The surface this nanobody covers on the glycine cleavage system H protein of Porphyromonas gingivalis is a stretch of beta strands and their connecting loops. Acidic side chains are scattered across it, among valines and small polar residues.

Target sequence: MKTPAELKYSKDHEWARQEGDVVFIGITDYAQGELGEIVYVDVTTEGETLEADEVFGSIEAVKTVSDLMMPIAGEVLEVNPDLEEQPELVNSDPYGAGWIIKVKAANAADFDNLLSAAEYEKLIAQ

Starting nanobody: EVQLQASGGGLVQPGGSLRLSCAASGITDNIYYMSWYRQAPGKQREVVATILRSGRTVYQDSVEGRFTISRDMAKNTVYLQMNSLKPEDTAVYFCNARRGGRRPGDYWGQGTQVTVSS

Here is the predicted structure of the unmutated complex.
Amino acid sequence: MKTPAELKYSKDHEWARQEGDVVFIGITDYAQGELGEIVYVDVTTEGETLEADEVFGSIEAVKTVSDLMMPIAGEVLEVNPDLEEQPELVNSDPYGAGWIIKVKAANAADFDNLLSAAEYEKLIAQ
Amino acid sequence: EVQLQASGGGLVQPGGSLRLSCAASGITDNIYYMSWYRQAPGKQREVVATILRSGRTVYQDSVEGRFTISRDMAKNTVYLQMNSLKPEDTAVYFCNARRGGRRPGDYWGQGTQVTVSS
């Protein structure tokens, strides 16, 4: 199980990667492992501006469904188009090709307030 | 805001059937899934069945094969067809909707009593 040191994390098991003006969001390797095989990623919020902790979508596994929560406030700029036909990218490459949304952060400082990899690892070890 | 109106509960003999209805009104865009929960006396509320925006359904193991969740999209109504009812299905049943987007929420209808007794 991997928790890349360069990323930021939320208590709801989303990761965040800042790349220039945008923040990429997905679910962690821990979370995809807990859900099992992902069969559909449903995001209806492209173009909307959401607050932190608001639901931006849902993720459907074979036997369960889970909410996708905004780790930071911002505008949902794009949903990963590859996930429509290849939702299993969330399982196989959660930090890379399995990204879910791009966000324009409402407040750049919000990214810095997210959990570090070490803090997130303590959270999931409990 | 989403408002949910649940109905269809009642008293039925073991082996019988009931159909619960849950009508949704208000701001119903961005509802990702709707669920039926139940709560028996002294127990925690538990999810029984969920229907997703995609049309997929998920069931608790104890009801799979006996209960069917479905929806009528024109009426914004979700149904729970409960067949082969057992005394252990006795509970208050609650409809739930999970909405995303701006002003997300976890919305609950009023409970409807289902009693399975001879």

All structures and binding effects here are estimates from computation, and experiments would be needed to confirm them. Numbering runs sequentially along each chain, without an antibody scheme. Every swap is in the nanobody, whose three binding loops are CDR1, CDR2 and CDR3. Each step is made from, and compared with, the best design so far, called the parent.

Step 1. What does Tyr33Trp, in CDR1, do to predicted binding?

Result: It is reduced. Tyr33 rests against target Val65 and hydrogen-bonds to target Asp67, whereas the variant cannot be placed reliably. Tryptophan is still aromatic, but it is bulkier and lacks the hydroxyl, so it probably cannot serve both partners.

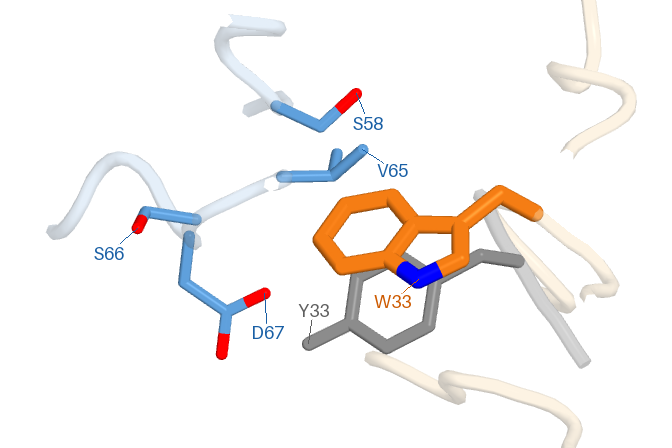
Tyr33Trp near target Val65 and Asp67, with the old side chain gray, the new one orange and target residues blue. The close-ups each come from a single predicted structure, whose polar contacts are dashed; the description keeps to bonds found in a majority of the models.

Step 2. How does Tyr33Asp fare at the same position?

Result: It ranks far worse, and its binding geometry is uncertain. Aspartate gives up the ring that covers target Val65 and would bring a negative charge toward target Asp67. Lost packing and repulsion are both plausible causes.

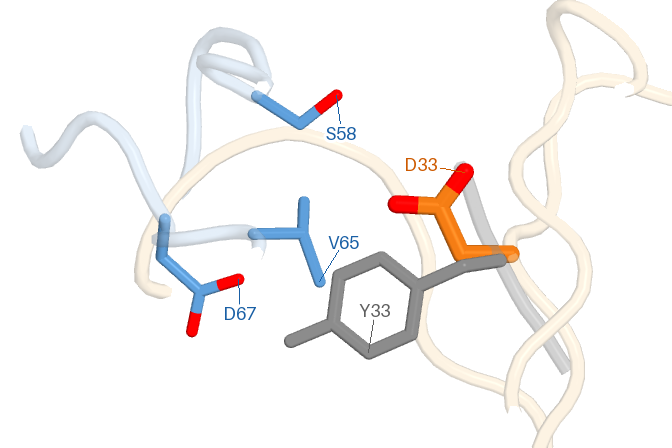
Tyr33Asp laid onto the earlier design's pose, with target Ser58, Val65 and Asp67.

Step 3. What follows from combining Leu52Trp in CDR2 with Gly101Arg and Arg103Asp in CDR3?

Result: The variant is far inferior by the score, with no dependable docking. In the parent, Leu52 lies against target Glu60 and Val65, Gly101 pairs its backbone with that of target Val55, and Arg103 has no lasting partner. Added bulk at 52 or 101 could crowd the interface, and a new acid could be repelled, but these effects cannot be separated.

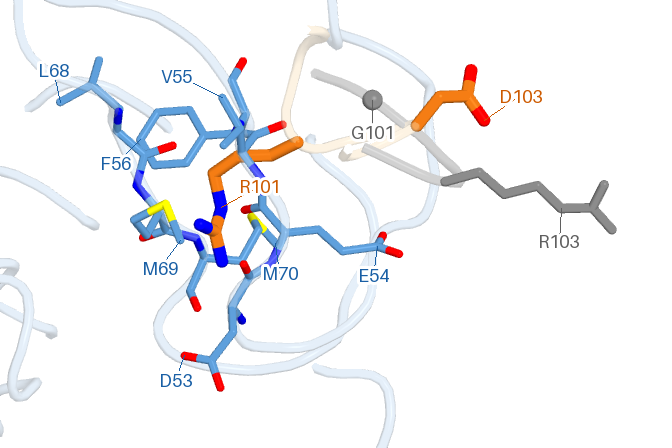
Gly101Arg and Arg103Asp laid onto the earlier design's pose, near target Asp53, Glu54 and Val55.

Step 4. How does Val58Trp, in CDR2, compare with the parent?

Result: Predicted binding is greatly reduced. Val58 only grazes target Lys63 and Thr64, and the model finds no convincing placement for the variant. The much larger indole ring may not fit among its present neighbours.

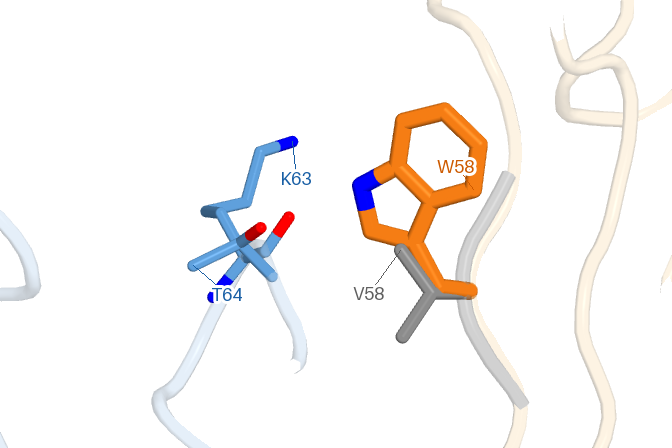
Val58Trp laid onto the earlier design's pose, beside target Lys63 and Thr64.

Step 5. What happens with Tyr32Asn in CDR1, together with Gly101Leu and Arg102His in CDR3?

Result: The combination ranks worse, and its pose is unresolved. Tyr32 spreads over target Asp42, Thr44 and the run from Val55 to Ser58, which asparagine is too small to cover. Leucine might disturb the backbone pairing of Gly101 with target Val55, while histidine weakens the positive charge where Arg102 brushes target Glu48 and Glu54. No single swap can be blamed.

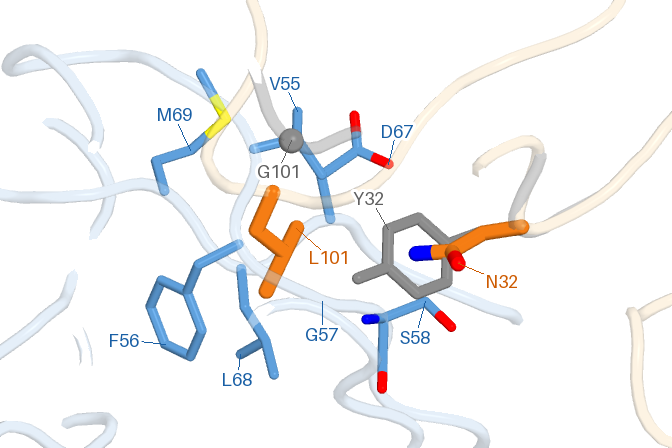
Tyr32Asn and Gly101Leu laid onto the earlier design's pose, with target Val55, Phe56, Gly57 and Ser58.

Step 6. Does Thr50Val, in CDR2, change the ranking?

Result: It is inferior by the score and yields no trustworthy pose. Thr50 makes only glancing contact with target Val65, and valine has nearly the same shape. The contacts do not explain the loss.

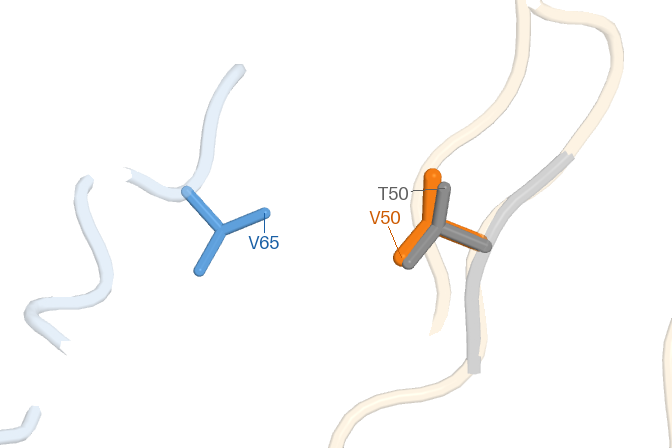
Thr50Val laid onto the earlier design's pose, beside target Val65.

Step 7. Where does Arg56Phe, also in CDR2, rank?

Result: It ranks far worse, without a settled binding mode. Arg56 lies along target Val39, forms a salt bridge with target Glu60 and donates hydrogen bonds to the target backbone at Ala61 and Val62. Phenylalanine could offer packing but neither charge nor donors, which likely accounts for the drop.

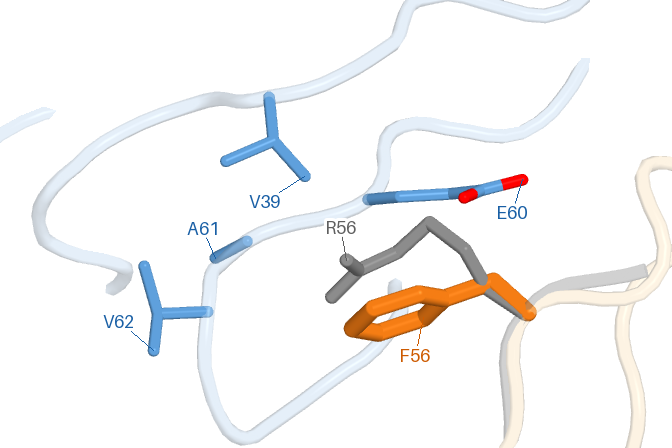
Arg56Phe laid onto the earlier design's pose, with target Val39, Glu60, Ala61 and Val62.

Step 8. What is the joint effect of Tyr32Lys and Tyr33Asn in CDR1 and Arg53Lys in CDR2?

Result: Predicted binding falls sharply, and the variant's position on the target is uncertain. Both tyrosine rings go at once, removing broad packing around target Gly57 and Val65. Lysine at 53 keeps the charge that pairs with target Asp42 but changes its reach. The share of each swap is unknown.

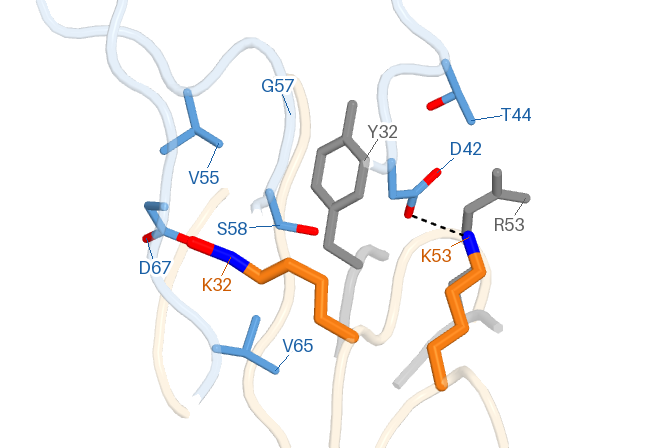
Tyr32Lys and Arg53Lys near target Asp42, Thr44, Gly57 and Ser58.

Step 9. How does Tyr32Leu fare by itself?

Result: It is far superior by the score and becomes the parent. Leucine retains packing on target Thr44 and Gly57 but gives up the tyrosine's wider coverage and its hydrogen bonds to target Thr44 and the Phe56 backbone. The nanobody's Asn30 also lets go of target Thr44, and its Pro104 leaves target Glu54.

The gains are in CDR3. Arg102 forms a salt bridge with target Glu54, while Arg103 hydrogen-bonds to the target's Ala52 backbone and, through its own backbone, to Glu54. A compact hydrophobic residue at 32 may let this loop settle more favorably, so a side chain with many contacts need not be the best choice.

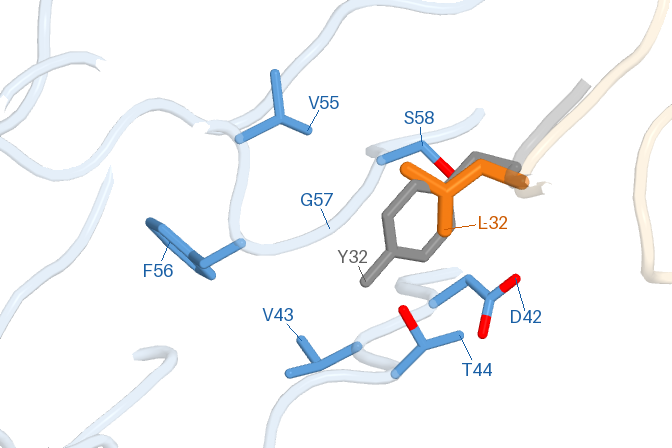
Tyr32Leu with target Asp42, Thr44, Val55, Phe56, Gly57 and Ser58.

Step 10. With Leu32 in place, what does Ser54Arg in CDR2 do?

Result: Predicted binding is improved, and the swap is carried forward. Like serine, arginine packs against target Tyr40, but it replaces a hydrogen bond to target Glu60 with a salt bridge. Nearby Arg56 gains packing on target Val62, although Arg103 loses its bond to target Ala52. A long, positive side chain appears to suit this acidic patch.

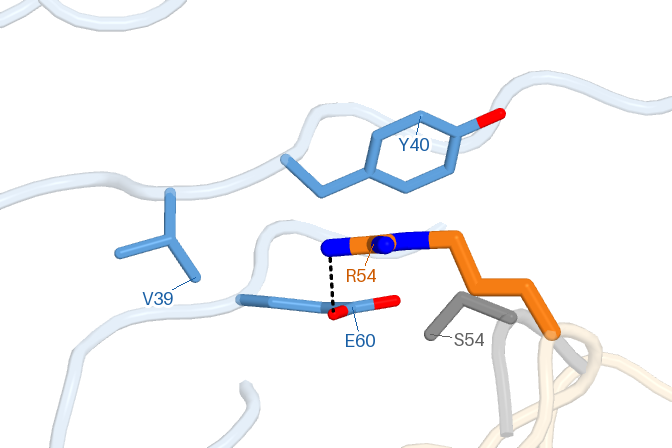
Ser54Arg beside target Val39, Tyr40 and Glu60.

Step 11. How does Val58Trp rank in a parent carrying Leu32 and Arg54?

Result: It again ranks far worse. The valine's faint contact with target Lys63 and Thr64 gives way to a complex that cannot be modelled with confidence. If crowding is the obstacle, the swaps at 32 and 54 have not relieved it.

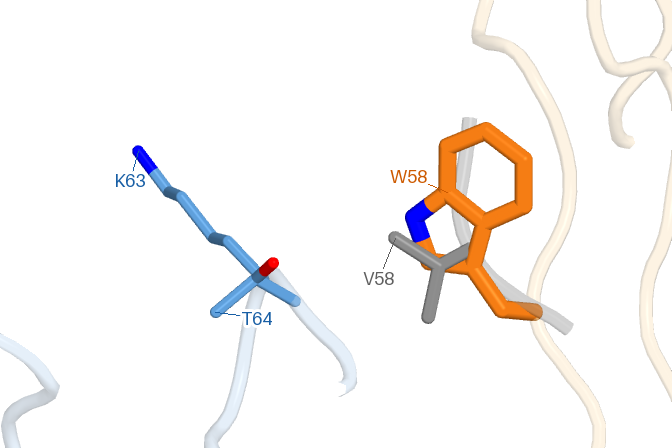
Val58Trp next to target Lys63 and Thr64.

Step 12. What comes of Leu32His in CDR1?

Result: The variant is far inferior by the score. In this parent Leu32 touches target Thr44, Gly57 and Ser58, of which histidine keeps only Gly57. In CDR3, Pro104 returns to target Glu54 and Arg102 loses its packing on target Leu50. A flat, polar ring seems to fit this spot less well than a branched hydrocarbon.

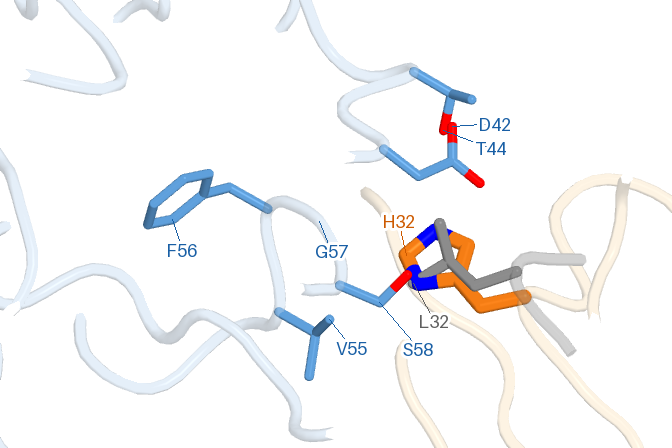
Leu32His with target Thr44, Gly57 and Ser58 among the surrounding residues.

Step 13. What is the effect of Arg103Ser in CDR3?

Result: Predicted binding is reduced. Arg103 has no persistent contact in this parent, serine merely skims target Glu54, and Arg102 even gains a hydrogen bond to the target's Thr49 backbone. Direct contacts therefore give no explanation, though losing a positive charge near an acidic loop may weaken longer-range attraction.

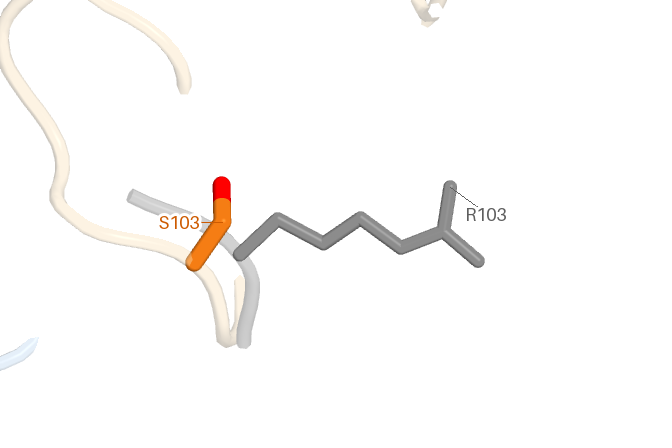
Arg103Ser, with no target residue close enough to be drawn.

Step 14. How do Leu52Ser and Val58Trp in CDR2 fare together with Arg98Lys in CDR3?

Result: The trio ranks better and becomes the parent. Ser52 trades leucine's packing on target Glu60 and Val65 for a hydrogen bond to Glu60. Trp58 now lies against target Glu60, Lys63, Thr64 and Val65 and hydrogen-bonds to the target backbone at Ala61 and Val62. Lys98 preserves arginine's packing and salt bridge with target Asp67.

Elsewhere, Leu32 and Arg53 gain packing on target Asp42, and Arg103 regains its bond to target Ala52. Arg56 loses its bond to target Ala61 and its packing on Val62. Since Trp58 takes over the partners of Leu52, shrinking residue 52 may supply room that was missing in steps 4 and 11. That remains an inference, because neither Leu52Ser nor Arg98Lys is tested alone.

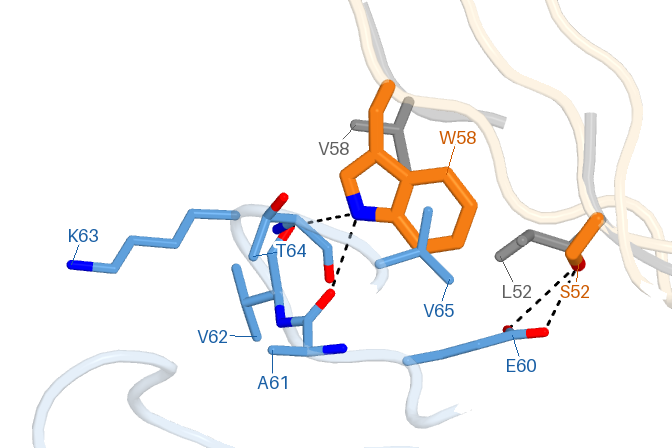
Val58Trp and Leu52Ser beside the target segment from Glu60 to Val65.

Step 15. What does Ser52Asp do in this setting?

Result: Predicted binding is greatly reduced, and no reliable pose emerges. The serine hydroxyl can donate a hydrogen bond to target Glu60. Aspartate would instead set one carboxylate against another, probably replacing attraction with repulsion.

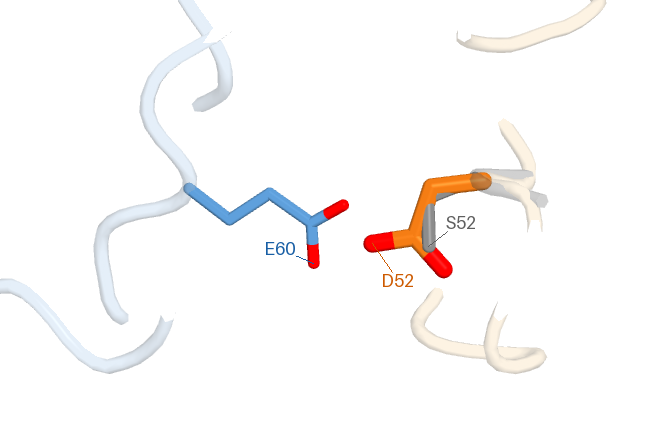
Ser52Asp laid onto the earlier design's pose, beside target Glu60.

Step 16. How does Arg56Lys, in CDR2, compare?

Result: Predicted binding is essentially unchanged, and the parent stays. Lysine keeps the packing on target Val39 and exchanges arginine's hydrogen bond to the target's Val62 backbone for packing on that residue. Arg53 loses its packing on target Asp42. Taken with step 7, this suggests that a long, flexible, positive side chain matters more than arginine itself.

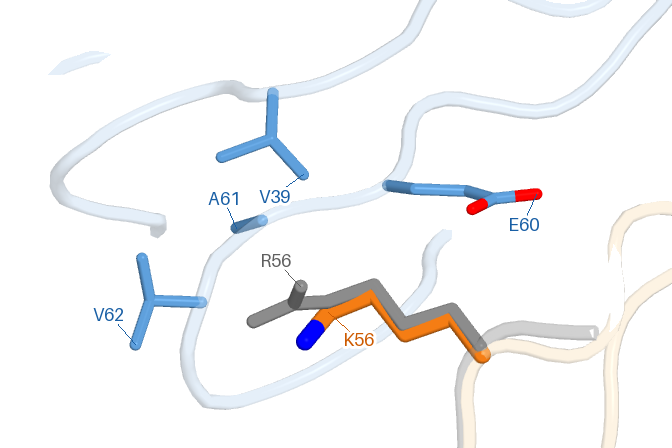
Arg56Lys with target Val39, Glu60, Ala61 and Val62.

The best design overall comes from step 14 and carries Tyr32Leu, Leu52Ser, Ser54Arg, Val58Trp and Arg98Lys. It ranks far better than the start, and its interface is predicted with confidence.

Final nanobody: EVQLQASGGGLVQPGGSLRLSCAASGITDNILYMSWYRQAPGKQREVVATISRRGRTWYQDSVEGRFTISRDMAKNTVYLQMNSLKPEDTAVYFCNAKRGGRRPGDYWGQGTQVTVSS

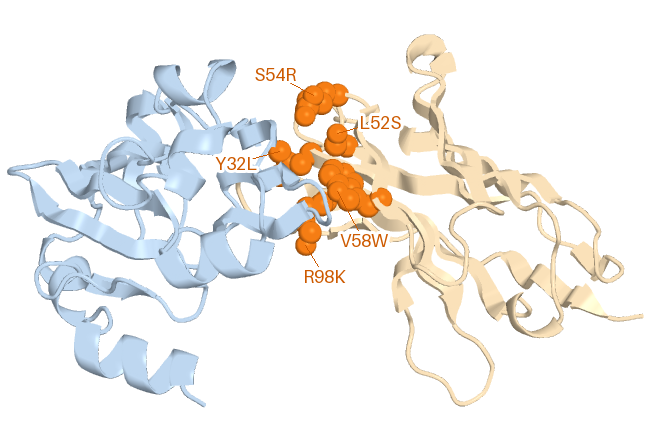
The whole final complex, with the target pale blue, the nanobody pale orange and side chains that differ from the start as orange spheres.

For this target, the predictions favor a few well-fitted hydrophobic side chains surrounded by positive charges and hydrogen-bond donors. In CDR1, they favor leucine at 32 over target Asp42, Thr44, Gly57 and Ser58, and tyrosine at 33 to cover target Val65 while bonding to Asp67. In CDR2, tryptophan at 58 fits along target Glu60 to Val65, but is favored only in the design that also has Ser52 and Lys98.

Around that core, Arg53 pairs with target Asp42 and Lys98 with target Asp67, while Arg102 and Arg103 engage the target loop bearing Glu51 and Glu54. Arginine is preferred to serine at 54, although in the final model it rests on target Tyr40 without the earlier salt bridge. Either arginine or lysine serves at 56. Gly101, changed only in combinations, keeps its backbone pairing with target Val55.

The predictions disfavor aspartate at 33 or 52, where it would face target acids, and the rings of histidine or tyrosine at 32, tryptophan at 33 and phenylalanine at 56. They also weigh against Trp58 while Leu52 remains, and against treating Thr50 or Arg103 as free to change just because they show little contact in a given model.